Target, the large ribosomal subunit protein uL29 from Chloroflexota: MKVREELKQLRELAPADLRQRLEEARQELFNLRFRHATRQLENTAELKKVRRRIARILTVLREKEGTS
Binder, the starting nanobody: QVQLVESGGGVVQPGRSLRLSCAASGSTILINTMGWYRQAPGKQRELVASIGIYISGTNYADSVKGRFTISRDNSKNTMYLQMNSLKPEDTAVYYCYALTYRGLDDGRRVKYDYWGQGTQVTVSS

Here is the predicted structure of the unmutated complex.
């Protein structure tokens, strides 16, 4: 999925739903870090993907809270 | 905005297994919950199983607990229903379902739900 399309869809969410997405992404990142540390993670690209998702959610939250 | 396409239905003997798939496309980031409903002839559509995409949790109808398992892949765009130990009473059209939320300008949200076309499951005794 393109970054521009992901941001467009994230912008359609209410701030409360964005905070929910953020919390779930942070939990997923924690779980991936645990699996990586215990050598249960075969593909570390997922770590980068979740980190980028967190950053995009925070960007959109900043936009919405800065304008309302 | 969200399209849902089911696959994996068919005719099987009692005690056998099937796996249904549901592929979601379009505004998939808006999807909060996905699930499976079924409708037998002459009966009302009923929930079979649901799974939260961003909220942990699964829910199952009592009649399928221990036999059916709902799951999704890492892309979060495909959902599965593993149906084990199938019984004749499981015969129905199975529909994929997605619940989305969309934010309003005042911070409230509106729910929209989407349905697949359905896939027939027949368990013949």
């Amino acid at each position: 999925m393109k970054v521009r399309e992901e941001l467009k869809q994230l912008r359609e969410l209410a701030p409360a739903d964005l905070r929910q997405r953020l919390e779930e992404a942070r939990q997923e990142l924690f779980n991936l870090r645990f699996r990586h540390a215990t050598r249960q993670l075969e593909n570390t690209a997922e770590l980068k993907k979740v980190r980028r998702r967190i950053a995009r959610i925070l960007t959109v939250l900043r936009e919405k809270e800065g304008t309302s | 905005q969200v399209q849902l396409v089911e696959s994996g239905g068919g005719v099987v003997q009692p005690g056998r297994s099937l796996r249904l798939s549901c592929a979601a496309s379009g505004s998939t980031i808006l999807i909060n919950t996905m699930g499976w409903y079924r409708q037998a002839p002459g009966k009302q559509r009923e929930l079979v199983a649901s799974i939260g995409i961003y909220i942990s949790g699964t829910n199952y109808a009592d009649s399928v607990k221990g036999r059916f398992t709902i799951s999704r892949d890492n892309s979060k765009n495909t959902m599965y229903l593993q149906m084990n130990s199938l019984k004749p009473e499981d015969t129905a059209v199975y529909y994929c379902y997605a619940l989305t939320y969309r934010g309003l300008d005042d911070g409230r949200r509106v729910k929209y739900d989407y349905w697949g076309q359905g896939t027939q499951v027949t368990v013949s005794s």

The target is a small helical protein from the ribosome's large subunit, and the binder is a 125-residue nanobody, numbered here straight along its chain. Structures and rankings alike come from computation, not from experiment, so every effect on binding below is a forecast.

The starting nanobody sits on a strongly charged stretch of the target. Glu6, Gln9, Leu10, Glu12, Asp17, Gln20, Arg21 and Glu24 lie in helices, while Met1 and Leu13 sit in loops. From the binder's CDR1, Ile29 packs against Met1, Glu6, Gln9 and Leu10, and Leu30 against Glu12 and Leu13. Backbone hydrogen bonds run from Thr28 to Gln9 and from Ile29 to Gln9 and Arg21. In CDR2, Tyr54 packs on Arg21 and Glu24, and Ile55 on Gln20. CDR3 brings two arginines, Arg102 in a salt bridge with Glu12 and Arg109 in one with Asp17, while the backbone of Gly103 bonds to the backbone of Glu12.

## Trial 1: R109T

The substitution R109T replaces a long, positively charged CDR3 side chain with a short, neutral one. In the starting design, Arg109 packs on the target's Asp17 and forms a salt bridge with it.

The variant ranks far lower, and the starting design remains the working design. The model finds no dependable placement for it, so there are no new contacts to read. Threonine has no charge to pair with Asp17, which probably contributes.

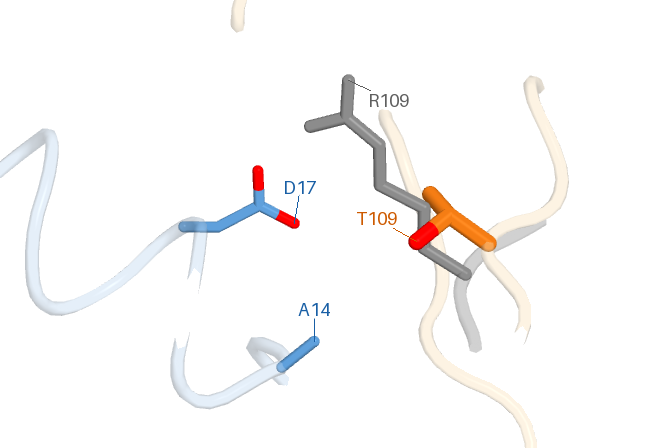
R109T on the binder, laid onto the earlier design's pose, with the old side chain in gray, the new one in orange and the target's Ala14 and Asp17 in blue. Dashes in these pictures mark polar contacts in a single prediction; the discussion ignores those that don't recur across predictions.

## Trial 2: Y112K

Y112K exchanges a large aromatic residue late in CDR3 for a flexible, positively charged one. Tyr112 makes no steady contact with the target.

This one also ranks far lower, and the working design stays as it is. Again the predicted complex is not reliable enough to interpret. Since Tyr112 does not touch the target beforehand, the contacts leave the drop unexplained.

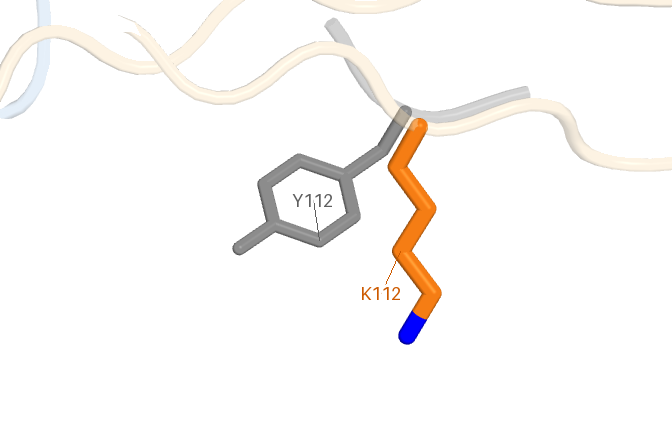
Y112K on the binder, laid onto the earlier design's pose, with no target residue close enough to be drawn.

## Trial 3: Y54W and G103V

Two substitutions come together. Y54W, in CDR2, enlarges an aromatic side chain that packs on the target's Arg21 and Glu24. G103V, in CDR3, gives a side chain to a glycine whose backbone bonds to the backbone of Glu12.

The pair ranks far higher and becomes the working design. The binder shifts on the target. Trp54 now packs on Arg21, Ala25, Arg53 and Ile57, and Val103 on Ala16, Asp17 and Gln20. Ile55 reaches Glu24, while the backbones of Leu30 and Ser56 bond to Arg21 and Glu28. In exchange, Ile29 loses Met1 and its bond to Arg21, and Leu30 loses Glu12. Added nonpolar surface at both positions may well help, but the trial cannot divide the credit.

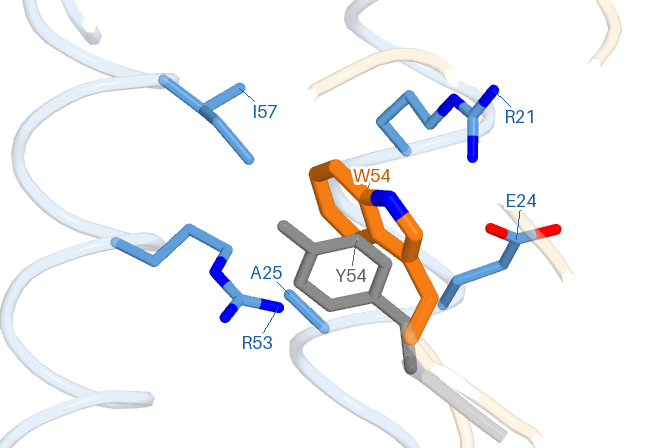
Y54W on the binder, with the old binder laid onto the new pose, beside the target's Arg21, Glu24, Ala25, Arg53 and Ile57.

## Trial 4: G26N and R102P

G26N puts a polar side chain on a CDR1 glycine whose backbone bonds to the target's Gln9. R102P swaps a charged CDR3 residue for proline; in the working design, the Arg102 side chain hydrogen-bonds to the backbone of Glu12.

Together they rank far lower, and neither is carried forward. No trustworthy pose emerges. Proline has no polar side chain to replace arginine's bond to Glu12, a likely part of the problem, though the share due to G26N is unknown.

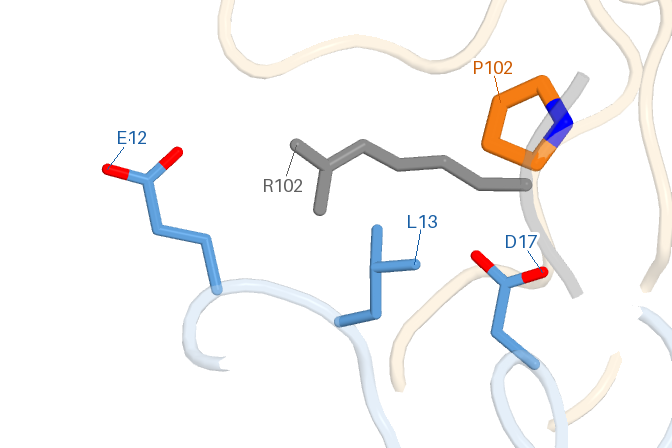
R102P on the binder, laid onto the earlier design's pose, near the target's Glu12, Leu13 and Asp17.

## Trial 5: I29E, Y101H and L104W

I29E places a negative charge where a CDR1 isoleucine packs on the target's Glu6, Gln9 and Leu10 and bonds to Gln9 through its backbone. In CDR3, Y101H alters a tyrosine that packs on Gln20, Arg21 and Glu24, with a backbone bond to Arg21 and a further hydrogen bond to Glu24. L104W enlarges a leucine that only grazes Ala16.

The triple variant ranks far lower, leaving the working design unchanged. Its placement is too uncertain for new contacts to be listed. Glutamate at 29 would bring a negative charge near Glu6, which plausibly hurts, but the three effects cannot be separated.

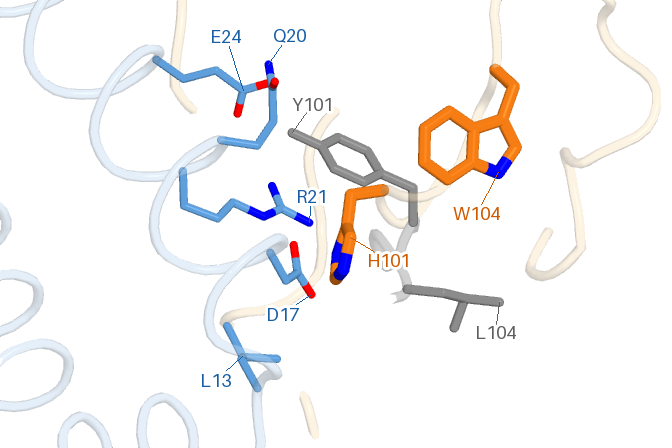
Y101H and L104W on the binder, laid onto the earlier design's pose, near the target's Leu13, Asp17, Gln20, Arg21 and Glu24.

## Trial 6: S27L, T28I and Y101S

Two CDR1 substitutions add nonpolar bulk. S27L changes a serine that lightly brushes the target's Gln9, and T28I a threonine whose backbone bonds to Gln9. The third, Y101S, trims the CDR3 tyrosine that contacts Gln20, Arg21 and Glu24.

The combination ranks higher and is the new working design. Leu27 packs on Gln9 and Glu12; Ile28 packs on Met1 and keeps its backbone bond to Gln9. Ser101 retains only the backbone bond to Arg21. Elsewhere, Ile29 gains Leu13 but loses Glu6, and the framework residue Asn77 packs on Met1 and hydrogen-bonds to its backbone. The new nonpolar contacts in CDR1 may outweigh those given up at 101, although no single substitution can claim the gain.

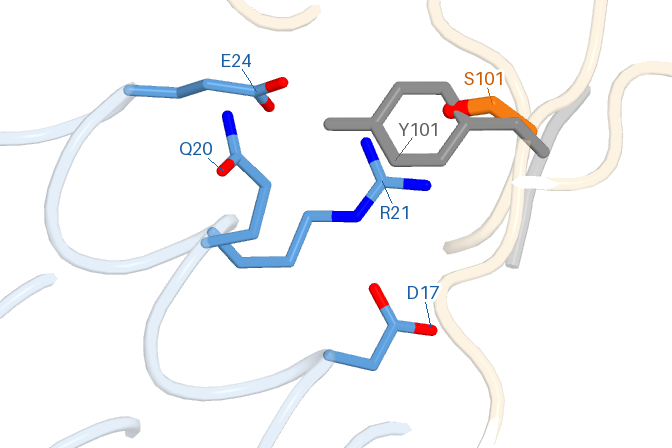
Y101S on the binder, near the target's Asp17, Gln20, Arg21 and Glu24.

## Trial 7: G26L and L27I

Both substitutions fall in CDR1. G26L gives a bulky side chain to the glycine whose backbone bonds to the target's Gln9. L27I keeps residue 27 nonpolar but changes its shape; Leu27 packs on Gln9 and Glu12.

The pair ranks far lower, and the working design is kept. The model cannot place this variant with any assurance. Bulk at 26 may be poorly tolerated beside the target, but L27I came with it, so this is only a possibility.

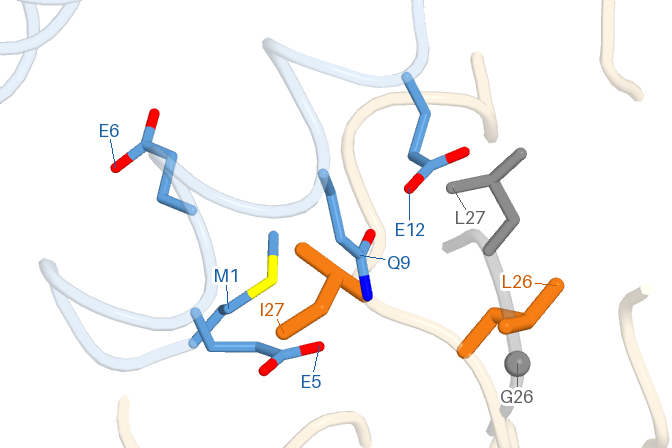
G26L and L27I on the binder, laid onto the earlier design's pose, near the target's Met1, Glu5, Glu6, Gln9 and Glu12.

## Trial 8: N32Y

N32Y replaces a small polar CDR1 residue with a large aromatic one. Asn32 hydrogen-bonds to the target's Arg21.

Standing alone, this substitution ranks far lower, and Asn32 stays. The predicted arrangement is not firm enough to show what Tyr32 would touch. A likely reason is size: tyrosine is much bulkier than the asparagine that meets Arg21 here.

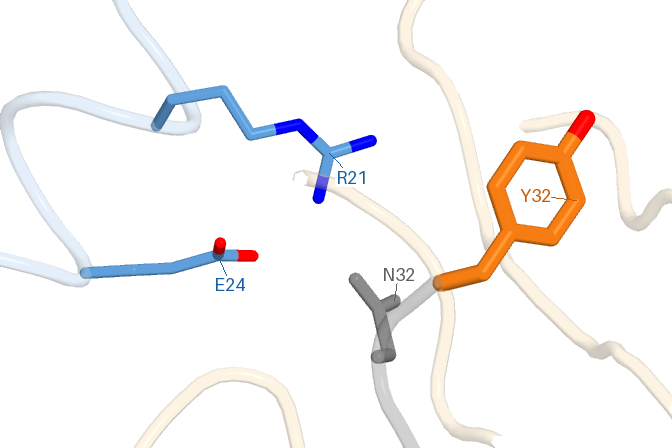
N32Y on the binder, near the target's Arg21 and Glu24.

## Trial 9: S56I

S56I turns a small polar CDR2 residue into a branched nonpolar one. Ser56 bonds to the target's Glu28 twice over, through its backbone and through a second hydrogen bond.

The variant ranks lower, and Ser56 is retained. Ile56 keeps the backbone bond and packs on Glu28, Leu32 and Glu46. Other bonds appear too, from the backbones of Ile29 to Arg21 and Ile53 to Arg53, along with a salt bridge from Arg109 to Glu24, while Asn32 loses Arg21. More contacts, then, do not bring a better rank. Isoleucine cannot replace serine's polar side chain beside charged Glu28, which may be the cost.

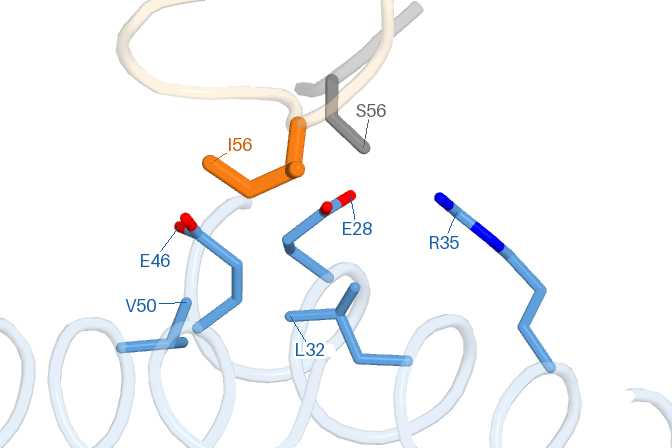
S56I on the binder, near the target's Glu28, Leu32, Arg35, Glu46 and Val50.

## Trial 10: I29V

I29V removes a single carbon from a nonpolar CDR1 side chain. Ile29 packs on the target's Gln9, Leu10 and Leu13, and its backbone bonds to Gln9.

Small as it is, the change ranks lower, and isoleucine stays. Val29 packs only on Gln9. Its backbone bonds to both Gln9 and Arg21, and Trp54 gains a backbone bond to Arg53, but Asn32 loses its bond to Arg21. The shorter side chain probably gives up useful nonpolar contact with the two leucines.

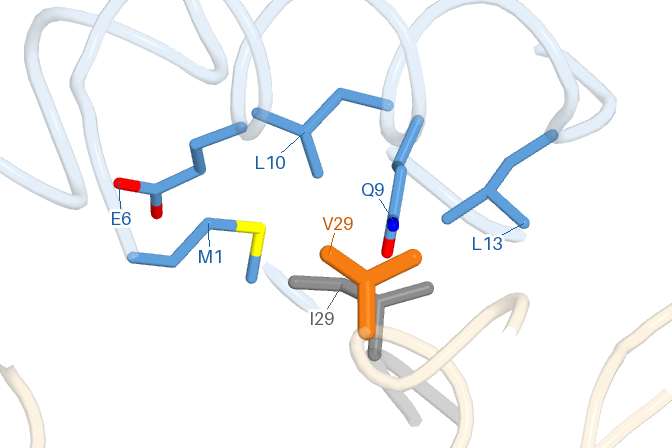
I29V on the binder, near the target's Met1, Glu6, Gln9, Leu10 and Leu13.

## Trial 11: R102L

R102L keeps a fairly large side chain in CDR3 but removes its charge and polarity. The Arg102 side chain hydrogen-bonds to the backbone of the target's Glu12.

The result ranks far lower, so Arg102 remains in the working design. No secure pose is available for comparison. Leucine cannot make the hydrogen bond that arginine makes to Glu12, and that loss is the probable reason. Proline, tried here earlier alongside G26N, lacks the same ability.

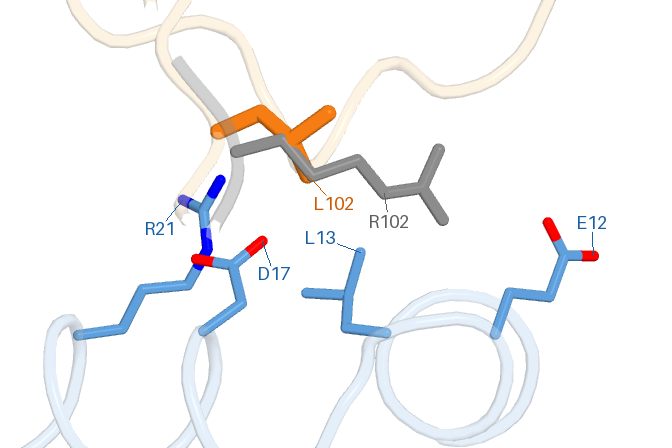
R102L on the binder, near the target's Glu12, Leu13, Asp17 and Arg21.

## Trial 12: I28P

I28P puts a rigid proline into CDR1. Ile28 packs on the target's Met1 while its backbone bonds to Gln9.

The substitution ranks far lower and is not kept. The modelled complex is unreliable, so the fate of either contact is unclear. Proline is smaller than isoleucine and restricts the backbone, which may disturb a position that uses both side chain and backbone.

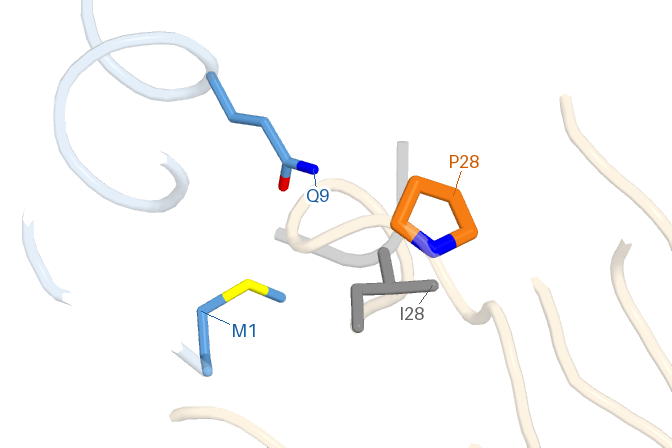
I28P on the binder, near the target's Met1 and Gln9.

## Trial 13: L27I and I29T

L27I returns, now beside I29T, which makes a nonpolar CDR1 position partly polar. Leu27 packs on the target's Gln9 and Glu12; Ile29 packs on Gln9, Leu10 and Leu13 and bonds to Gln9 through its backbone.

The pair ranks far lower, and the working design holds. Ile27 has only a marginal touch on Gln9. Thr29 keeps the backbone bond, adds another hydrogen bond to Gln9 and packs there, but no longer reaches Leu10 or Leu13. Lost nonpolar contact probably matters more than the added bond, though the two substitutions cannot be weighed separately.

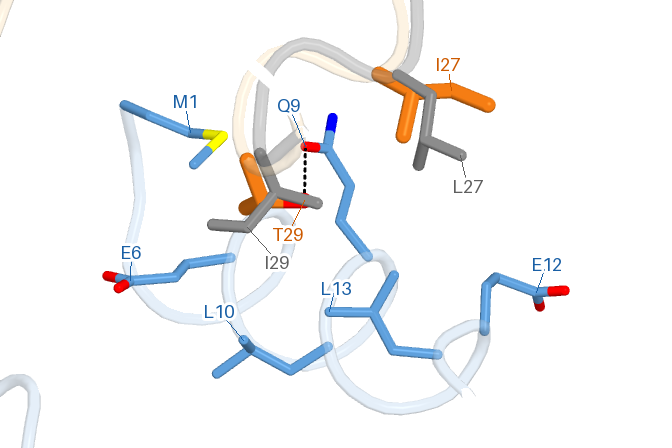
L27I and I29T on the binder, near the target's Met1, Glu6, Gln9, Leu10, Glu12 and Leu13.

## Trial 14: S56G and R109K

S56G strips the side chain from the CDR2 serine that bonds to the target's Glu28. R109K preserves the positive charge in CDR3 at a residue that, in the present pose, has only a slight touch on Gln20.

This pair ranks lower, and neither substitution is adopted. Gly56 has no steady contact, while Lys109 touches Gln20 as lightly as arginine did. Ile29 gains a backbone bond to Arg21, but Asn32 loses its own, and Trp54 lets go of Arg21 and Ile57. The lost polar contact with Glu28 may contribute; the pairing prevents a firmer statement.

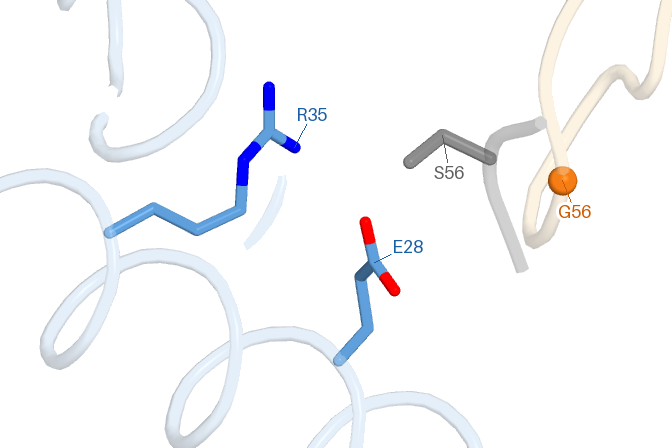
S56G on the binder, near the target's Glu28 and Arg35.

## Trial 15: W54F

W54F keeps an aromatic residue in CDR2 but makes it smaller. Trp54 packs on the target's Arg21, Arg53 and Ile57.

It ranks far lower, and tryptophan stays. Phe54 packs on Arg53 alone. Ile29 gains a backbone bond to Arg21, while Asn32's bond to Arg21, Ser56's backbone bond to Glu28 and Asn77's packing on Met1 all disappear. Phenylalanine's smaller aromatic surface probably cannot span the same group of residues.

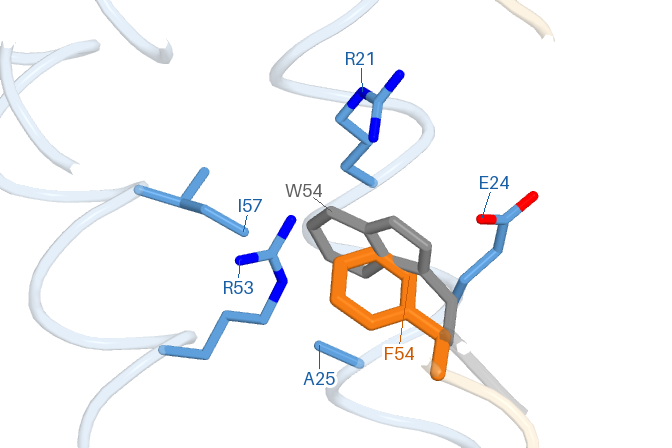
W54F on the binder, near the target's Arg21, Glu24, Ala25, Arg53 and Ile57.

## Trial 16: D106S

D106S replaces a negatively charged CDR3 residue with a small neutral one. Asp106 has no steady contact with the target.

The variant ranks higher and becomes the working design. Ser106 makes no steady contact either. The one listed change is that the binder's framework Arg72 now lies close to the target's Arg53, and two like charges would not be expected to help. The contacts therefore do not account for the gain.

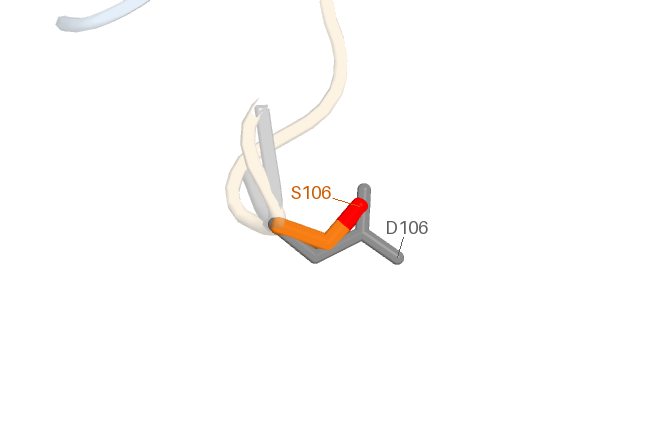
D106S on the binder, with no target residue close enough to be drawn.

## Trial 17: L27S, S56G and S101D

L27S reverts a nonpolar CDR1 residue that packs on the target's Gln9 and Glu12. S56G again removes the serine side chain beside Glu28. S101D adds a negative charge in CDR3, where the backbone of Ser101 bonds to Arg21.

The three together rank far lower, and the working design is unchanged. The model gives no pose worth interpreting. Serine at 27 offers less nonpolar surface than leucine, one plausible factor, but the trial does not isolate it.

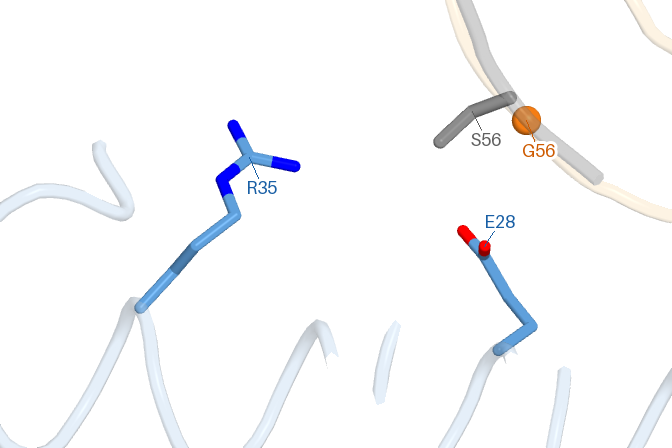
S56G on the binder, near the target's Glu28 and Arg35.

## Trial 18: I55K

I55K trades a nonpolar CDR2 side chain for a long, positively charged one. Ile55 packs on the target's Glu24.

The variant ranks far lower, and isoleucine is kept. Lys55 packs on Glu46 instead. Ile29 gains a backbone bond to Arg21, and Arg109 a salt bridge with Glu24, but Leu30 and Asn32 lose their bonds to Arg21, and Trp54 no longer packs there. Lysine's charge seems a poor substitute for isoleucine's nonpolar surface, even with acidic residues nearby.

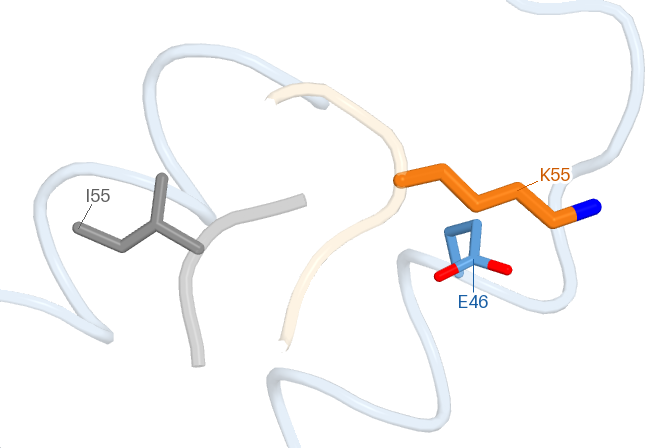
I55K on the binder, with the old binder laid onto the new pose, near the target's Glu46.

## Trial 19: G26A, S56Y and S101V

G26A adds the smallest possible side chain to the CDR1 glycine whose backbone bonds to the target's Gln9. S56Y puts a large aromatic residue where serine bonds to Glu28. S101V makes a polar CDR3 position nonpolar; Ser101 bonds to Arg21 through its backbone.

The trio ranks far lower and is set aside. Its predicted pose is too doubtful to supply contacts. Tyrosine is much larger than serine, so crowding at 56 is possible, but any of the three could be responsible.

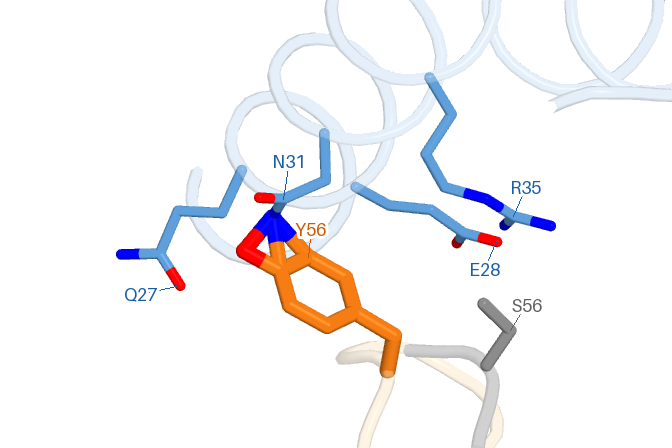
S56Y on the binder, near the target's Gln27, Glu28, Asn31 and Arg35.

## The final design

The best design overall is the one reached with D106S. It differs from the start by S27L, T28I, Y54W, Y101S, G103V and D106S, and it is predicted to rank far above it.

Final nanobody: QVQLVESGGGVVQPGRSLRLSCAASGLIILINTMGWYRQAPGKQRELVASIGIWISGTNYADSVKGRFTISRDNSKNTMYLQMNSLKPEDTAVYYCYALTSRVLDSGRRVKYDYWGQGTQVTVSS

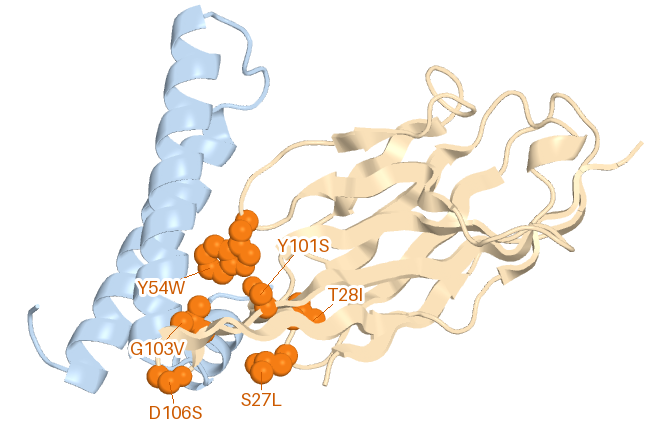
The whole final complex, with the target in pale blue, the binder in pale orange and the side chains that differ from the start as orange spheres.

## What this target wants from a binder

The predictions favor a broad nonpolar surface in CDR1 and CDR2, pinned by a few well-placed polar groups. Position 54 wants a large aromatic side chain that packs across Arg21, Arg53 and Ile57. Tryptophan serves, and phenylalanine alone ranks far lower. Position 55 wants isoleucine rather than lysine. Position 29 also favors isoleucine, which reaches Leu10 and Leu13: valine alone costs rank, while threonine and glutamate appear only in combinations that fall further. Leucine at 27 and isoleucine at 28 belong to a successful combination, so their separate value is unproven, but proline at 28 is best avoided.

The polar positions are just as particular. Arg102 should keep a side chain that can bond to the backbone of Glu12, and Asn32 should stay small and polar beside Arg21. Serine at 56 suits Glu28 better than isoleucine does; glycine and tyrosine there also accompany losses, but never alone. Gly26 is safest left as it is, though every change to it came with others. Val103 and Ser101 likewise arrived in winning combinations and carry only shared credit.

Arg109 calls for care. Removing its charge is costly in the starting pose, yet after the binder shifts it hardly touches the target. Positions 106 and 112 add a caution, since both affect the ranking without steady contact. Above all, the predictions advise against judging a substitution by the number of contacts it gains: several variants pick up new bonds or salt bridges and still rank lower.